Mutations of an antibody Fv against a TonB family protein

Our target is a TonB family protein from Spongiibacter pelagi, possibly a single domain of it: MAESKCPHDQGIYCPDIEAPRVTELKEGTVQIKYTVLPSGSVSDIEVLESTGDPRWVQAVTGTVHLWKYKKSQKEYKQEFKFSAVLGP

Our starting Fv, with each chain numbered sequentially and its residues prefixed H: for heavy or L: for light, is: VH: EVQLVESGAEVKKPGASVKVSCKASGYISPDDVIHWVRQAPGQRLEWMGWISQINGLTKYSQKFQDRVTITRDTSASTAYMELSSLRSEDTAIYYCARMNFWPNFLDDDDDDDYFAYWGQGTLVTVSS VL: QSALTQPASVSGSPGQSITISCTGTSSDVIFKYGVSWFQQHPGKAPKLMLYDVNKRPSGVSSRFSGSKSGNTASLTISGLQAEDEADYYCSSLSKTANYVFGGGTKLTVL

A model of the two together, with the target as the first chain:
């Protein structure tokens, strides 16, 4: 059966980051850092770097806030980099 | 207790837009969303989209994405669904529903129970 | 993504048990994230009867139970009563965060 693929081994629900509904969207990158709480929830998302179209920032941070990780005994930090390449 | 109160019934002409409101009271969870779901007379439930109560992220059904806009006013504890370019087949009852976002892999702890609260529904009639 | 498939109708007599099925496609894998069931009487908003396949919210009769096998979830109503006559919808969150309802099943109590 097909299942959602998370970028990290401990991820269990990682909905895809979709392009924002805007006109003339351009390429961009977003690098973030966040806390994975013992509950598996994502908190304290910090944007470390953003290049290109800035409208990707909210698409990335909003969606990553919905990601869920396996429960753990102790919170930890996780990083994630998103790159959007629009075809010709 | 959580209650959802929707705006009153609407009568619209084809080509117009309608905006339905859904005022919530009670506890707001960091992980809940407000769904919009419609039901034409005698028909099944159709999911239209949701809006996150934490960050305002929206997700739309592919069927409606070109005509629906879901917004919120956090200061008024109110969500809105606007449907544009109305046609006669848009005649339906429009529900808002407040639910946990993560459905099933949460703990069985009593404090983490899943919930779903529905508004009373708003009849939108589209006729010339 | 494919919808959740339910039979259009089921029926049973008072006191019997009935089962309503809800089948998803393999590409959807909806049941990894659980299944909810809603009951809807005519003219009323839906009511949550089960979540996470088989869990009952407070105030829902133990006559309502649920199970899952492969891509099929089932709602079972035991000791069928007249007030159970209603429409029943399964639902799930998809892997792309779309919410999905089944087509609904009309339960008739004869």
């Amino acid at each position: 059966m097909a299942e959602s693929k998370c970028p990290h081994d401990q991820g269990i629900y990682c909905p895809d980051i979709e392009a924002p509904r805007v006109t003339e969207l351009k390429e961009g990158t977003v690098q973030i850092k966040y806390t994975v709480l013992p509950s598996g929830s994502v908190s304290d998302i910090e944007v470390l770097e953003s290049t290109g179209d800035p409208r990707w920032v909210q698409a990335v941070t909003g969606t990553v806030h919905l990601w869920k990780y396996k429960k753990s005994q102790k919170e930890y930090k996780q990083e994630f980099k998103f790159s959007a390449v629009l075809g010709p | 207790e959580v209650q959802l109160v929707e705006s009153g019934a609407e009568v619209k002409k084809p080509g117009a837009s309608v905006k339905v409101s859904c005022k919530a009271s009670g506890y707001i969870s960091p992980d809940d969303v407000i769904h919009w779901v419609r039901q034409a007379p005698g028909q099944r439930l159709e999911w239209m989209g949701w809006i996150s109560q934490i960050n305002g992220l929206t997700k739309y059904s592919q069927k409606f994405q070109d005509r629906v806009t879901i917004t919120r006013d956090t200061s008024a504890s109110t969500a809105y669904m606007e449907l544009s370019s109305l046609r006669s087949e848009d005649t339906a009852i429009y529900y808002c529903a407040r639910m946990n976002f993560w459905p099933n892999f949460l703990d069985d702890d009593d404090d983490d129970d899943y919930f779903a609260y529905w508004g009373q529904g708003t009849l939108v009639t589209v006729s010339s | 993504q494919s919808a959740l498939t339910q039979p259009a109708s089921v029926s049973g007599s008072p006191g019997q048990s009935i089962t309503i099925s809800c089948t998803g496609t393999s590409s959807d894998v909806i049941f990894k994230y659980g299944v909810s069931w809603f009951q809807q009487h005519p003219g009323k908003a839906p009511k949550l009867m089960l979540y996470d396949v088989n869990k009952r919210p407070s105030g829902v009769s133990s006559r309502f139970s649920g199970s899952k096998s492969g891509n099929t979830a089932s709602l079972t109503i035991s000791g069928l009563q007249a007030e159970d006559e209603a429409d029943y919808y399964c639902s799930s969150l998809s892997k792309t965060a779309n919410y999905v309802f089944g087509g609904g099943t009309k339960l008739t109590v004869l």

Every structure and binding effect here is computed, and none is measured.

1. Should the binder carry L:I30N, its affinity for the target is predicted to rise. This position in CDR-L1 makes no steady contact as either isoleucine or asparagine. What changes is in CDR-L3, where the backbone of L:Ala97 gains a hydrogen bond to the target's Tyr13 (target residues take no prefix). Any benefit is presumably indirect. We keep the mutation, and this mutant becomes the running best.

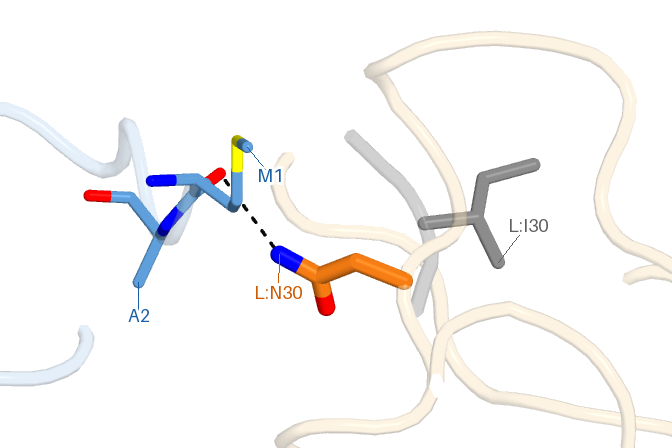
L:I30N near the target's Met1 and Ala2, with the old side chain gray, the new one orange and target residues blue. Dashes in these pictures mark polar contacts in a single prediction; the text counts only contacts that most of the models share.

2. Per the model, L:K95L probably lowers affinity sharply. In CDR-L3, L:Lys95 lies against Glu3, where a positive side chain suits an acidic neighbor. With leucine, the model cannot settle on a reliable binding arrangement, so we have no new contacts to read. Losing the charge may matter, but that is a guess. The lysine stays.

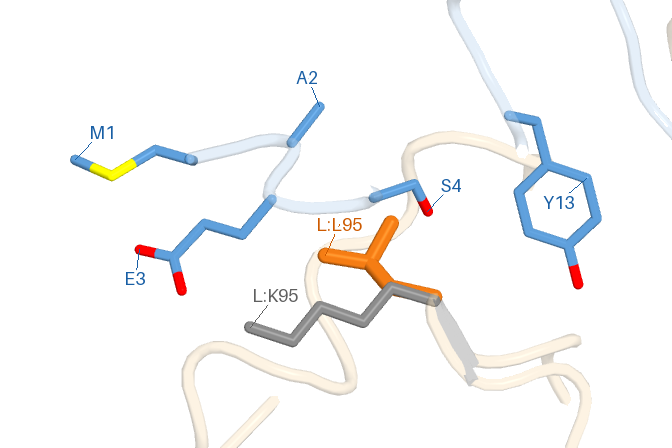
L:K95L laid onto the earlier design's pose, with Met1, Ala2, Glu3, Ser4 and Tyr13.

3. Together, H:K59R and L:F31I seem to enhance predicted affinity. In CDR-H2, H:Lys59 forms a salt bridge with Glu18. Arginine keeps that bridge, rests against Glu18 and adds a hydrogen bond to the backbone of Asp16, as its broad guanidinium group is well suited to do. L:31, in CDR-L1, has no lasting contact before or after. The arginine is the likelier explanation, though the pair cannot be separated. Both enter the running best.

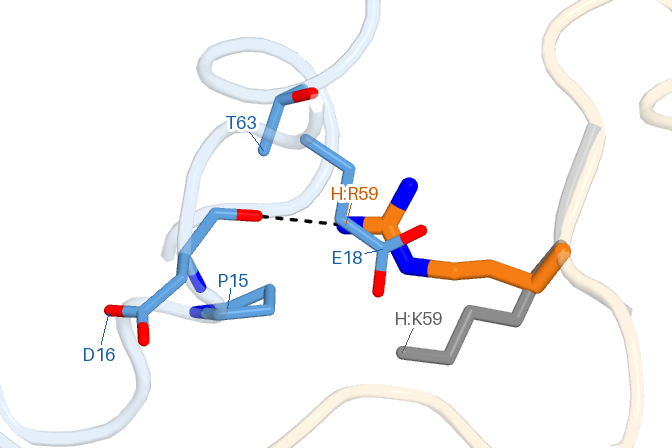
H:K59R with Pro15, Asp16, Glu18 and Thr63.

4. L:Y33E, compared with the running best, is predicted to roughly preserve affinity. The ring of L:Tyr33 in CDR-L1 leans on Tyr13, whereas glutamate finds no steady partner. The hydrogen bond from L:Ala97 to Tyr13 also disappears. Apparently both contacts can be spared here, which cautions us against crediting that bond for the first mutant's gain. We retain the tyrosine.

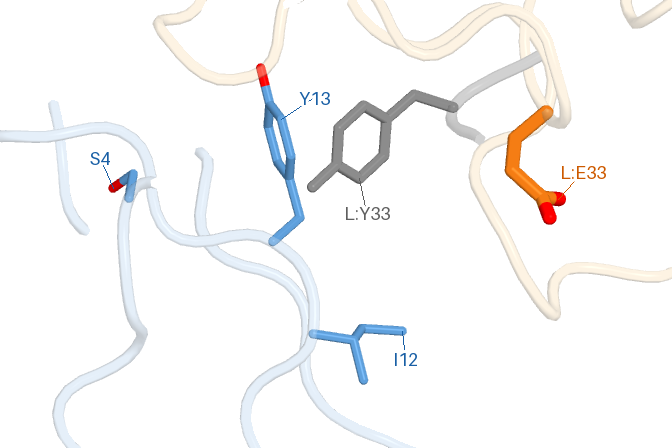
L:Y33E with Ser4, Ile12 and Tyr13.

5. With H:F105D, the computed affinity stays about where it was. H:Phe105, in CDR-H3, sits against Ile12, Tyr13 and Lys68. Aspartate gives up those contacts and forms a salt bridge with Lys71. This could be an even trade of nonpolar contact for charge pairing, or the position may simply contribute little. The running best is unchanged.

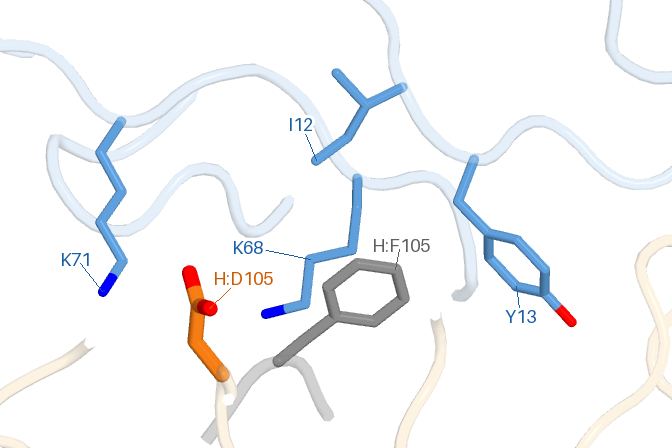
H:F105D with Ile12, Tyr13, Lys68 and Lys71.

6. Should the binder carry L:A97I, its affinity is expected to fall steeply. L:Ala97 touches Pro15 while its backbone bonds to Tyr13. Isoleucine still meets Pro15, but the pose shifts, and Tyr13 loses its hydrogen bonds to L:97 and L:Ser94 along with its contact with H:Phe101. New contacts, from H:Trp102 to Pro15 and H:Asn104 to Tyr13, evidently do not compensate. The space probably fits only a small side chain, and we keep alanine.

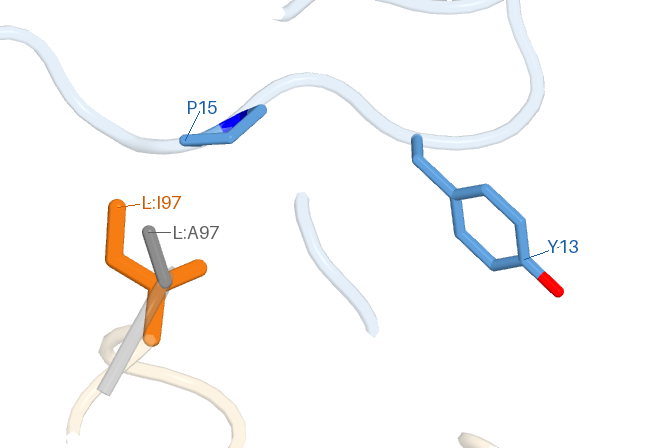
L:A97I with Tyr13 and Pro15.

7. Per the model, H:W102D probably does little to alter affinity. This CDR-H3 tryptophan covers Leu66 and Lys68, while aspartate only grazes Tyr13 and Lys68. Meanwhile H:Leu57 gains contact with Gly62 and Leu66, perhaps offsetting the loss. So a large aromatic at an interface need not be essential. With nothing gained, the tryptophan remains.

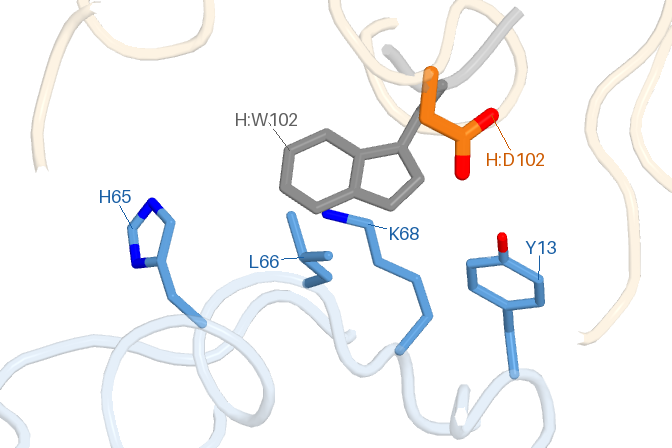
H:W102D with Tyr13, His65, Leu66 and Lys68.

8. H:F101L seems to diminish predicted affinity greatly. Right next to that tolerant tryptophan, H:Phe101 spans Tyr13 in a target loop and Leu66 in the helix. Leucine loses Tyr13 and only brushes Leu66, and a new contact between H:Leu57 and Gly62 is no rescue. Being hydrophobic is apparently not enough: the site seems to need the reach and flat face of the ring. We keep phenylalanine.

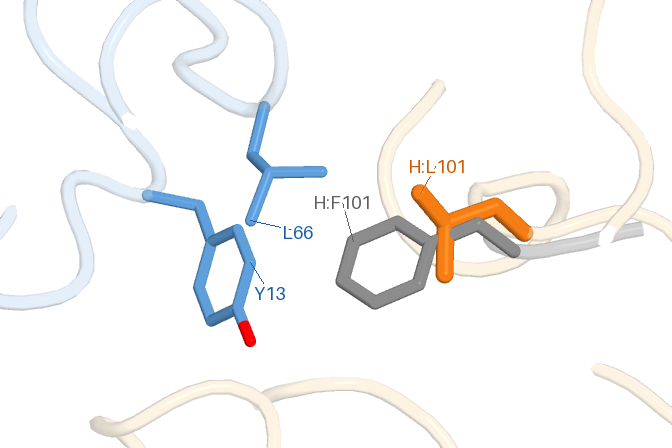
H:F101L with Tyr13 and Leu66.

9. The pair H:R59K and L:K32S, compared with the running best, is predicted to reduce affinity. Back as lysine, H:59 keeps the Glu18 salt bridge but loses the snug fit against Glu18 and the bond to the Asp16 backbone. In CDR-L1, serine replaces the faint contact of L:Lys32 with Ala2 and Glu3 by a firmer one with Ala2. The framework's H:Thr69 also gains a hydrogen bond to Arg21. The result agrees with a preference for arginine, though again two mutations share it. Neither is kept.

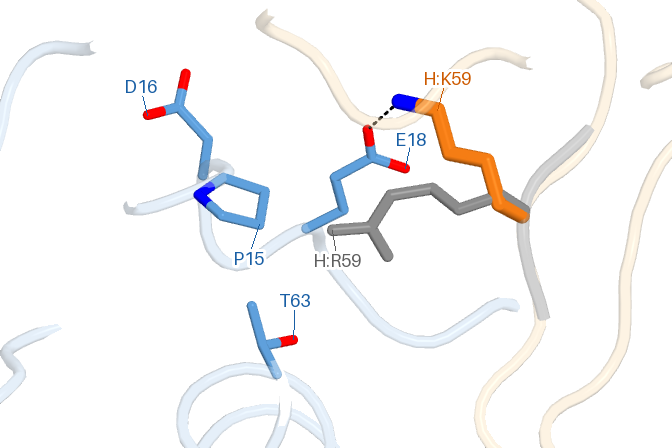
H:R59K with Pro15, Asp16, Glu18 and Thr63.

10. With H:I54Y, the modelled affinity rises. In CDR-H2, isoleucine scarcely reaches His65, whereas tyrosine lies against Ile45, Gly62 and His65. Glycine, having no side chain, leaves room on a helix for a flat ring, which may be why this fits. Nearby, H:Asp31 gains a hydrogen bond to His65, and H:Asn55 gains bonds to Thr61 and the backbone of Gln58. This mutant becomes the running best.

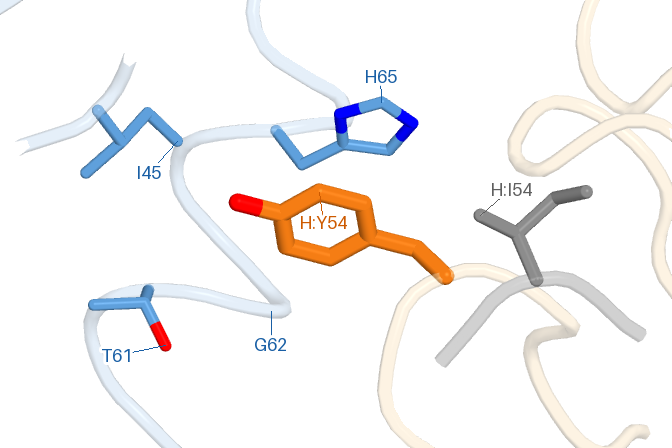
H:I54Y with Ile45, Thr61, Gly62 and His65.

11. Should the binder carry H:F105D on this new background, its affinity is predicted to hold about steady. The ring's contacts with Tyr13 and Lys68 go, and aspartate merely skims Ile12 and Lys70, this time without a salt bridge. H:Trp102 lets go of Leu66 and Lys68, while H:Pro103 meets Tyr13. A tolerant stretch of loop now looks a better explanation than compensation by charge. The mutation is not adopted.

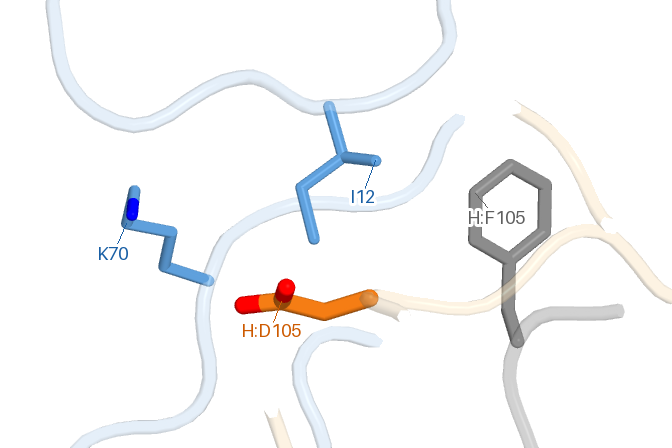
H:F105D with Ile12 and Lys70, the old binder laid onto the new pose.

12. Per the model, combining H:N55Y and H:F101L probably lowers affinity a great deal. In CDR-H2, H:Asn55 hydrogen-bonds to Gln58 and Thr61. Tyrosine instead lies across Thr61, Gly62 and His65, bonding to the histidine. It seems to displace H:Tyr54, which loses Gly62 and His65, and the H:Pro30 backbone bond to His65 goes too. Leucine at H:101 again loses Tyr13 and hardly meets Leu66. Since H:F101L is costly alone, we cannot size the tyrosine's effect. Both are dropped.

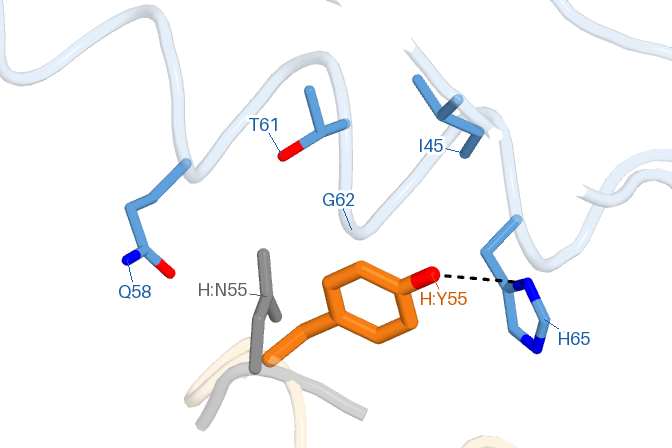
H:N55Y with Ile45, Gln58, Thr61, Gly62 and His65.

13. Together, H:F101L and H:D107T seem to diminish computed affinity severely. Leucine does hold Leu66 this time, but still misses Tyr13. Further along CDR-H3, neutral threonine forfeits the salt bridge from H:Asp107 to Lys71. H:Pro30 and H:Asp31 lose their bonds to His65, and H:Tyr54 leaves Gly62, although H:Leu57 gains Leu66. The missing ring could account for the drop, so the salt bridge's worth remains open. We keep neither.

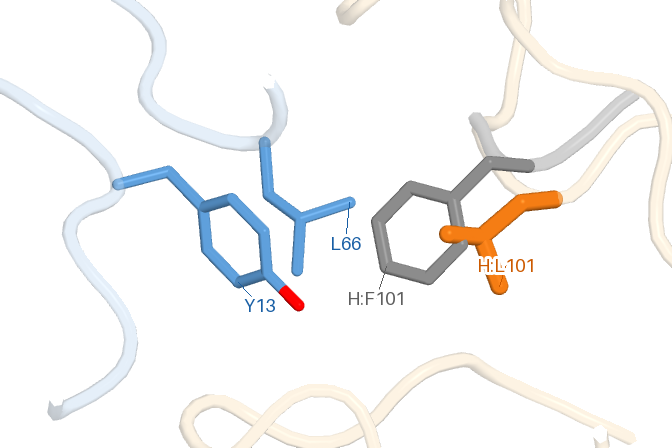
H:F101L with Tyr13 and Leu66.

14. H:Y54M, compared with the running best, is predicted to reduce affinity. Methionine retains His65 but gives up Ile45 and Gly62. The bonds from H:Pro30 and H:Asp31 to His65 vanish, as does the one from H:Asn55 to the Gln58 backbone, while H:Leu57 picks up Leu66. A flexible chain probably cannot brace this region as the broad ring does. Tyrosine stays.

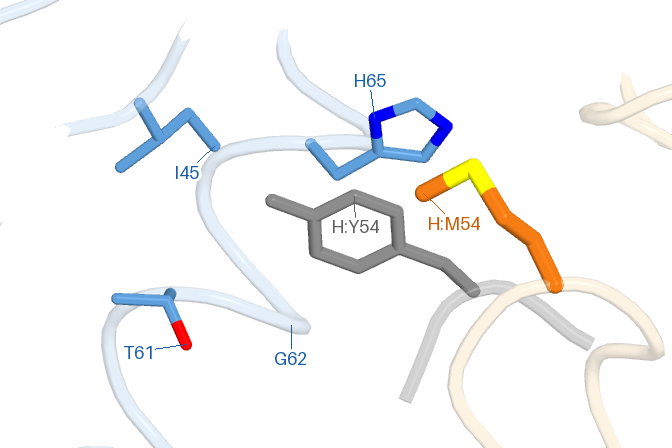
H:Y54M with Ile45, Thr61, Gly62 and His65.

15. With H:Y54H and H:N55Q, the predicted affinity falls a long way. Histidine is aromatic, but smaller and more polar than tyrosine, and it makes no stable contact. Glutamine keeps the main-chain bond to Gln58 and touches Gly62, yet loses the asparagine's side-chain bonds to Gln58 and Thr61. H:Pro30 also releases His65, and H:Leu57 releases Gly62. Either mutation could be responsible, and both are left behind.

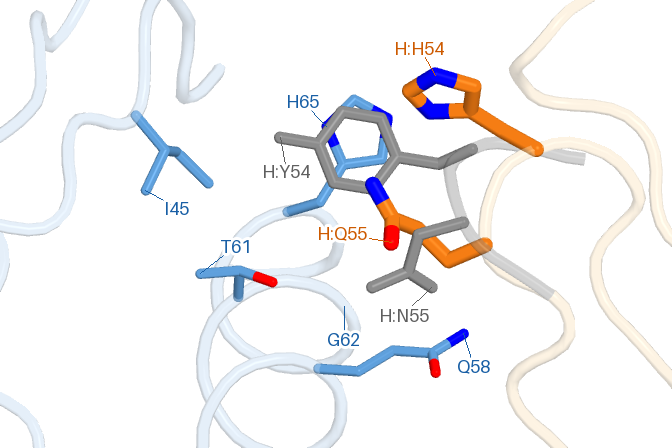
H:N55Q and H:Y54H with Ile45, Gln58, Thr61, Gly62 and His65.

16. Should the binder carry L:A97L, its affinity is expected to fall. Like isoleucine, leucine keeps Pro15, but the backbone bonds from L:97 and L:Ser94 to Tyr13 are lost. H:Arg59 also loses its Asp16 bond and its Glu18 salt bridge. The penalty is milder than with isoleucine, yet both suggest that bulk here pries the interface apart. Alanine remains.

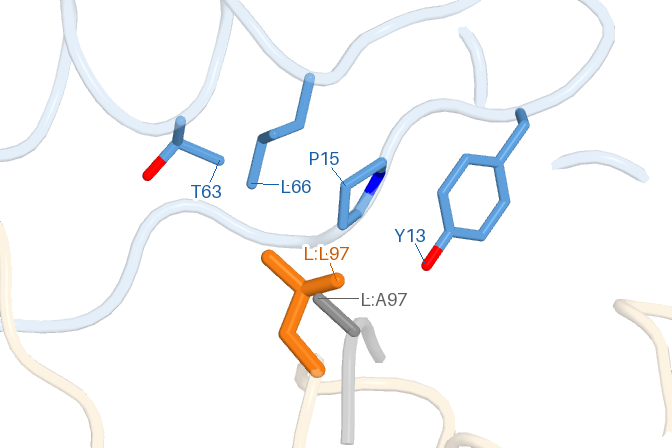
L:A97L with Tyr13, Pro15, Thr63 and Leu66.

17. Per the model, L:S94N with L:T96V probably lowers affinity. Both lie in CDR-L3. Asparagine preserves the serine's backbone bond to Tyr13, and valine, like threonine, only glances off Pro15, adding a faint touch on Tyr13. The contacts do not explain the loss or tell us which mutation causes it. The running best stands.

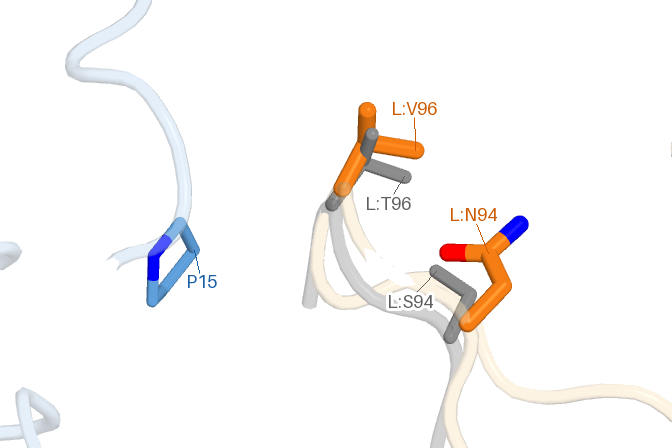
L:T96V and L:S94N with Pro15.

18. H:N55H seems to diminish modelled affinity markedly. Histidine keeps the main-chain bond to Gln58 and settles against Gly62 and His65, but the side-chain bonds to Gln58 and Thr61 disappear. H:Tyr54 loses Gly62, and H:Pro30 and H:Asp31 lose their bonds to His65. A simple contact between H:Pro30 and His65, and a salt bridge from L:Lys32 to Glu3, do not make up for it. As with tyrosine and glutamine, a larger residue appears to miss the asparagine's partners and crowd its neighbors. We keep asparagine.

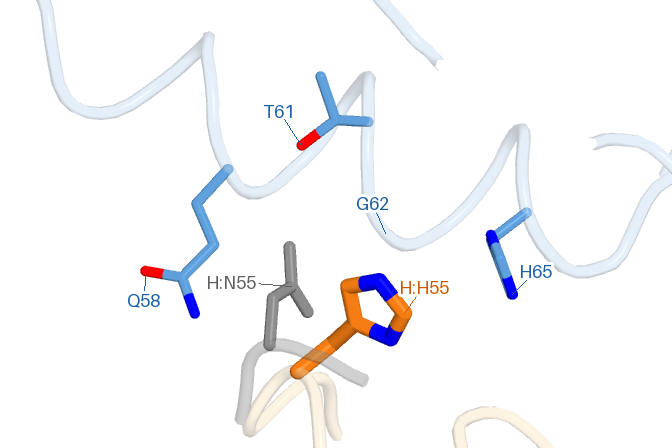
H:N55H with Gln58, Thr61, Gly62 and His65.

The overall best is therefore the tenth mutant, which carries L:I30N, L:F31I, H:K59R and H:I54Y. It has a confidently modelled interface and is predicted to bind far better than the starting Fv.

Its sequence is: VH: EVQLVESGAEVKKPGASVKVSCKASGYISPDDVIHWVRQAPGQRLEWMGWISQYNGLTRYSQKFQDRVTITRDTSASTAYMELSSLRSEDTAIYYCARMNFWPNFLDDDDDDDYFAYWGQGTLVTVSS VL: QSALTQPASVSGSPGQSITISCTGTSSDVNIKYGVSWFQQHPGKAPKLMLYDVNKRPSGVSSRFSGSKSGNTASLTISGLQAEDEADYYCSSLSKTANYVFGGGTKLTVL

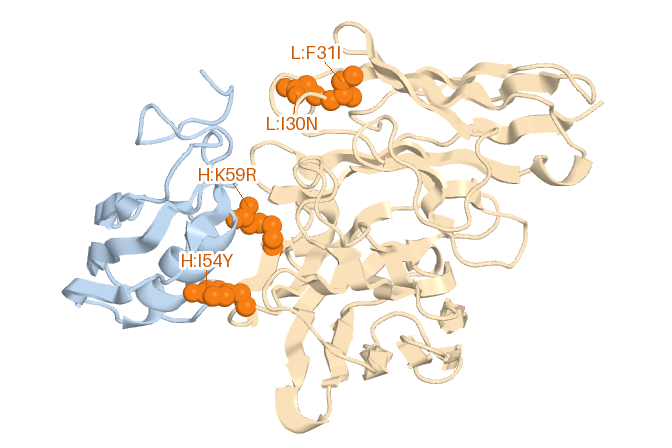
The whole final complex, with the target pale blue, the binder pale orange and side chains that differ from the start as orange spheres.

So what does this target want? Along the helix from Gln58 to Leu66, the predictions favor a broad ring at H:54, tyrosine among those tried, covering Gly62, His65 and nearby Ile45. Beside it they favor a compact asparagine at H:55, bonding to Gln58 and Thr61. Between Leu66 and Tyr13, they favor phenylalanine at H:101.

At the loop from Tyr13 to Glu18, they favor a small alanine at L:97, leaving the CDR-L3 backbone close to Tyr13. Arginine at H:59 appears to suit Asp16 and Glu18, though it is only tested alongside other mutations. Lysine at L:95 is worth keeping, and asparagine is preferred to isoleucine at L:30, both for less clear reasons.

L:33, H:102 and H:105 each accept an acidic residue with little predicted change, so their rings look dispensable when replaced one at a time. The predictions argue against enlarging L:97 or H:55, shrinking the rings at H:54 or H:101, putting leucine at L:95, and combining L:S94N with L:T96V.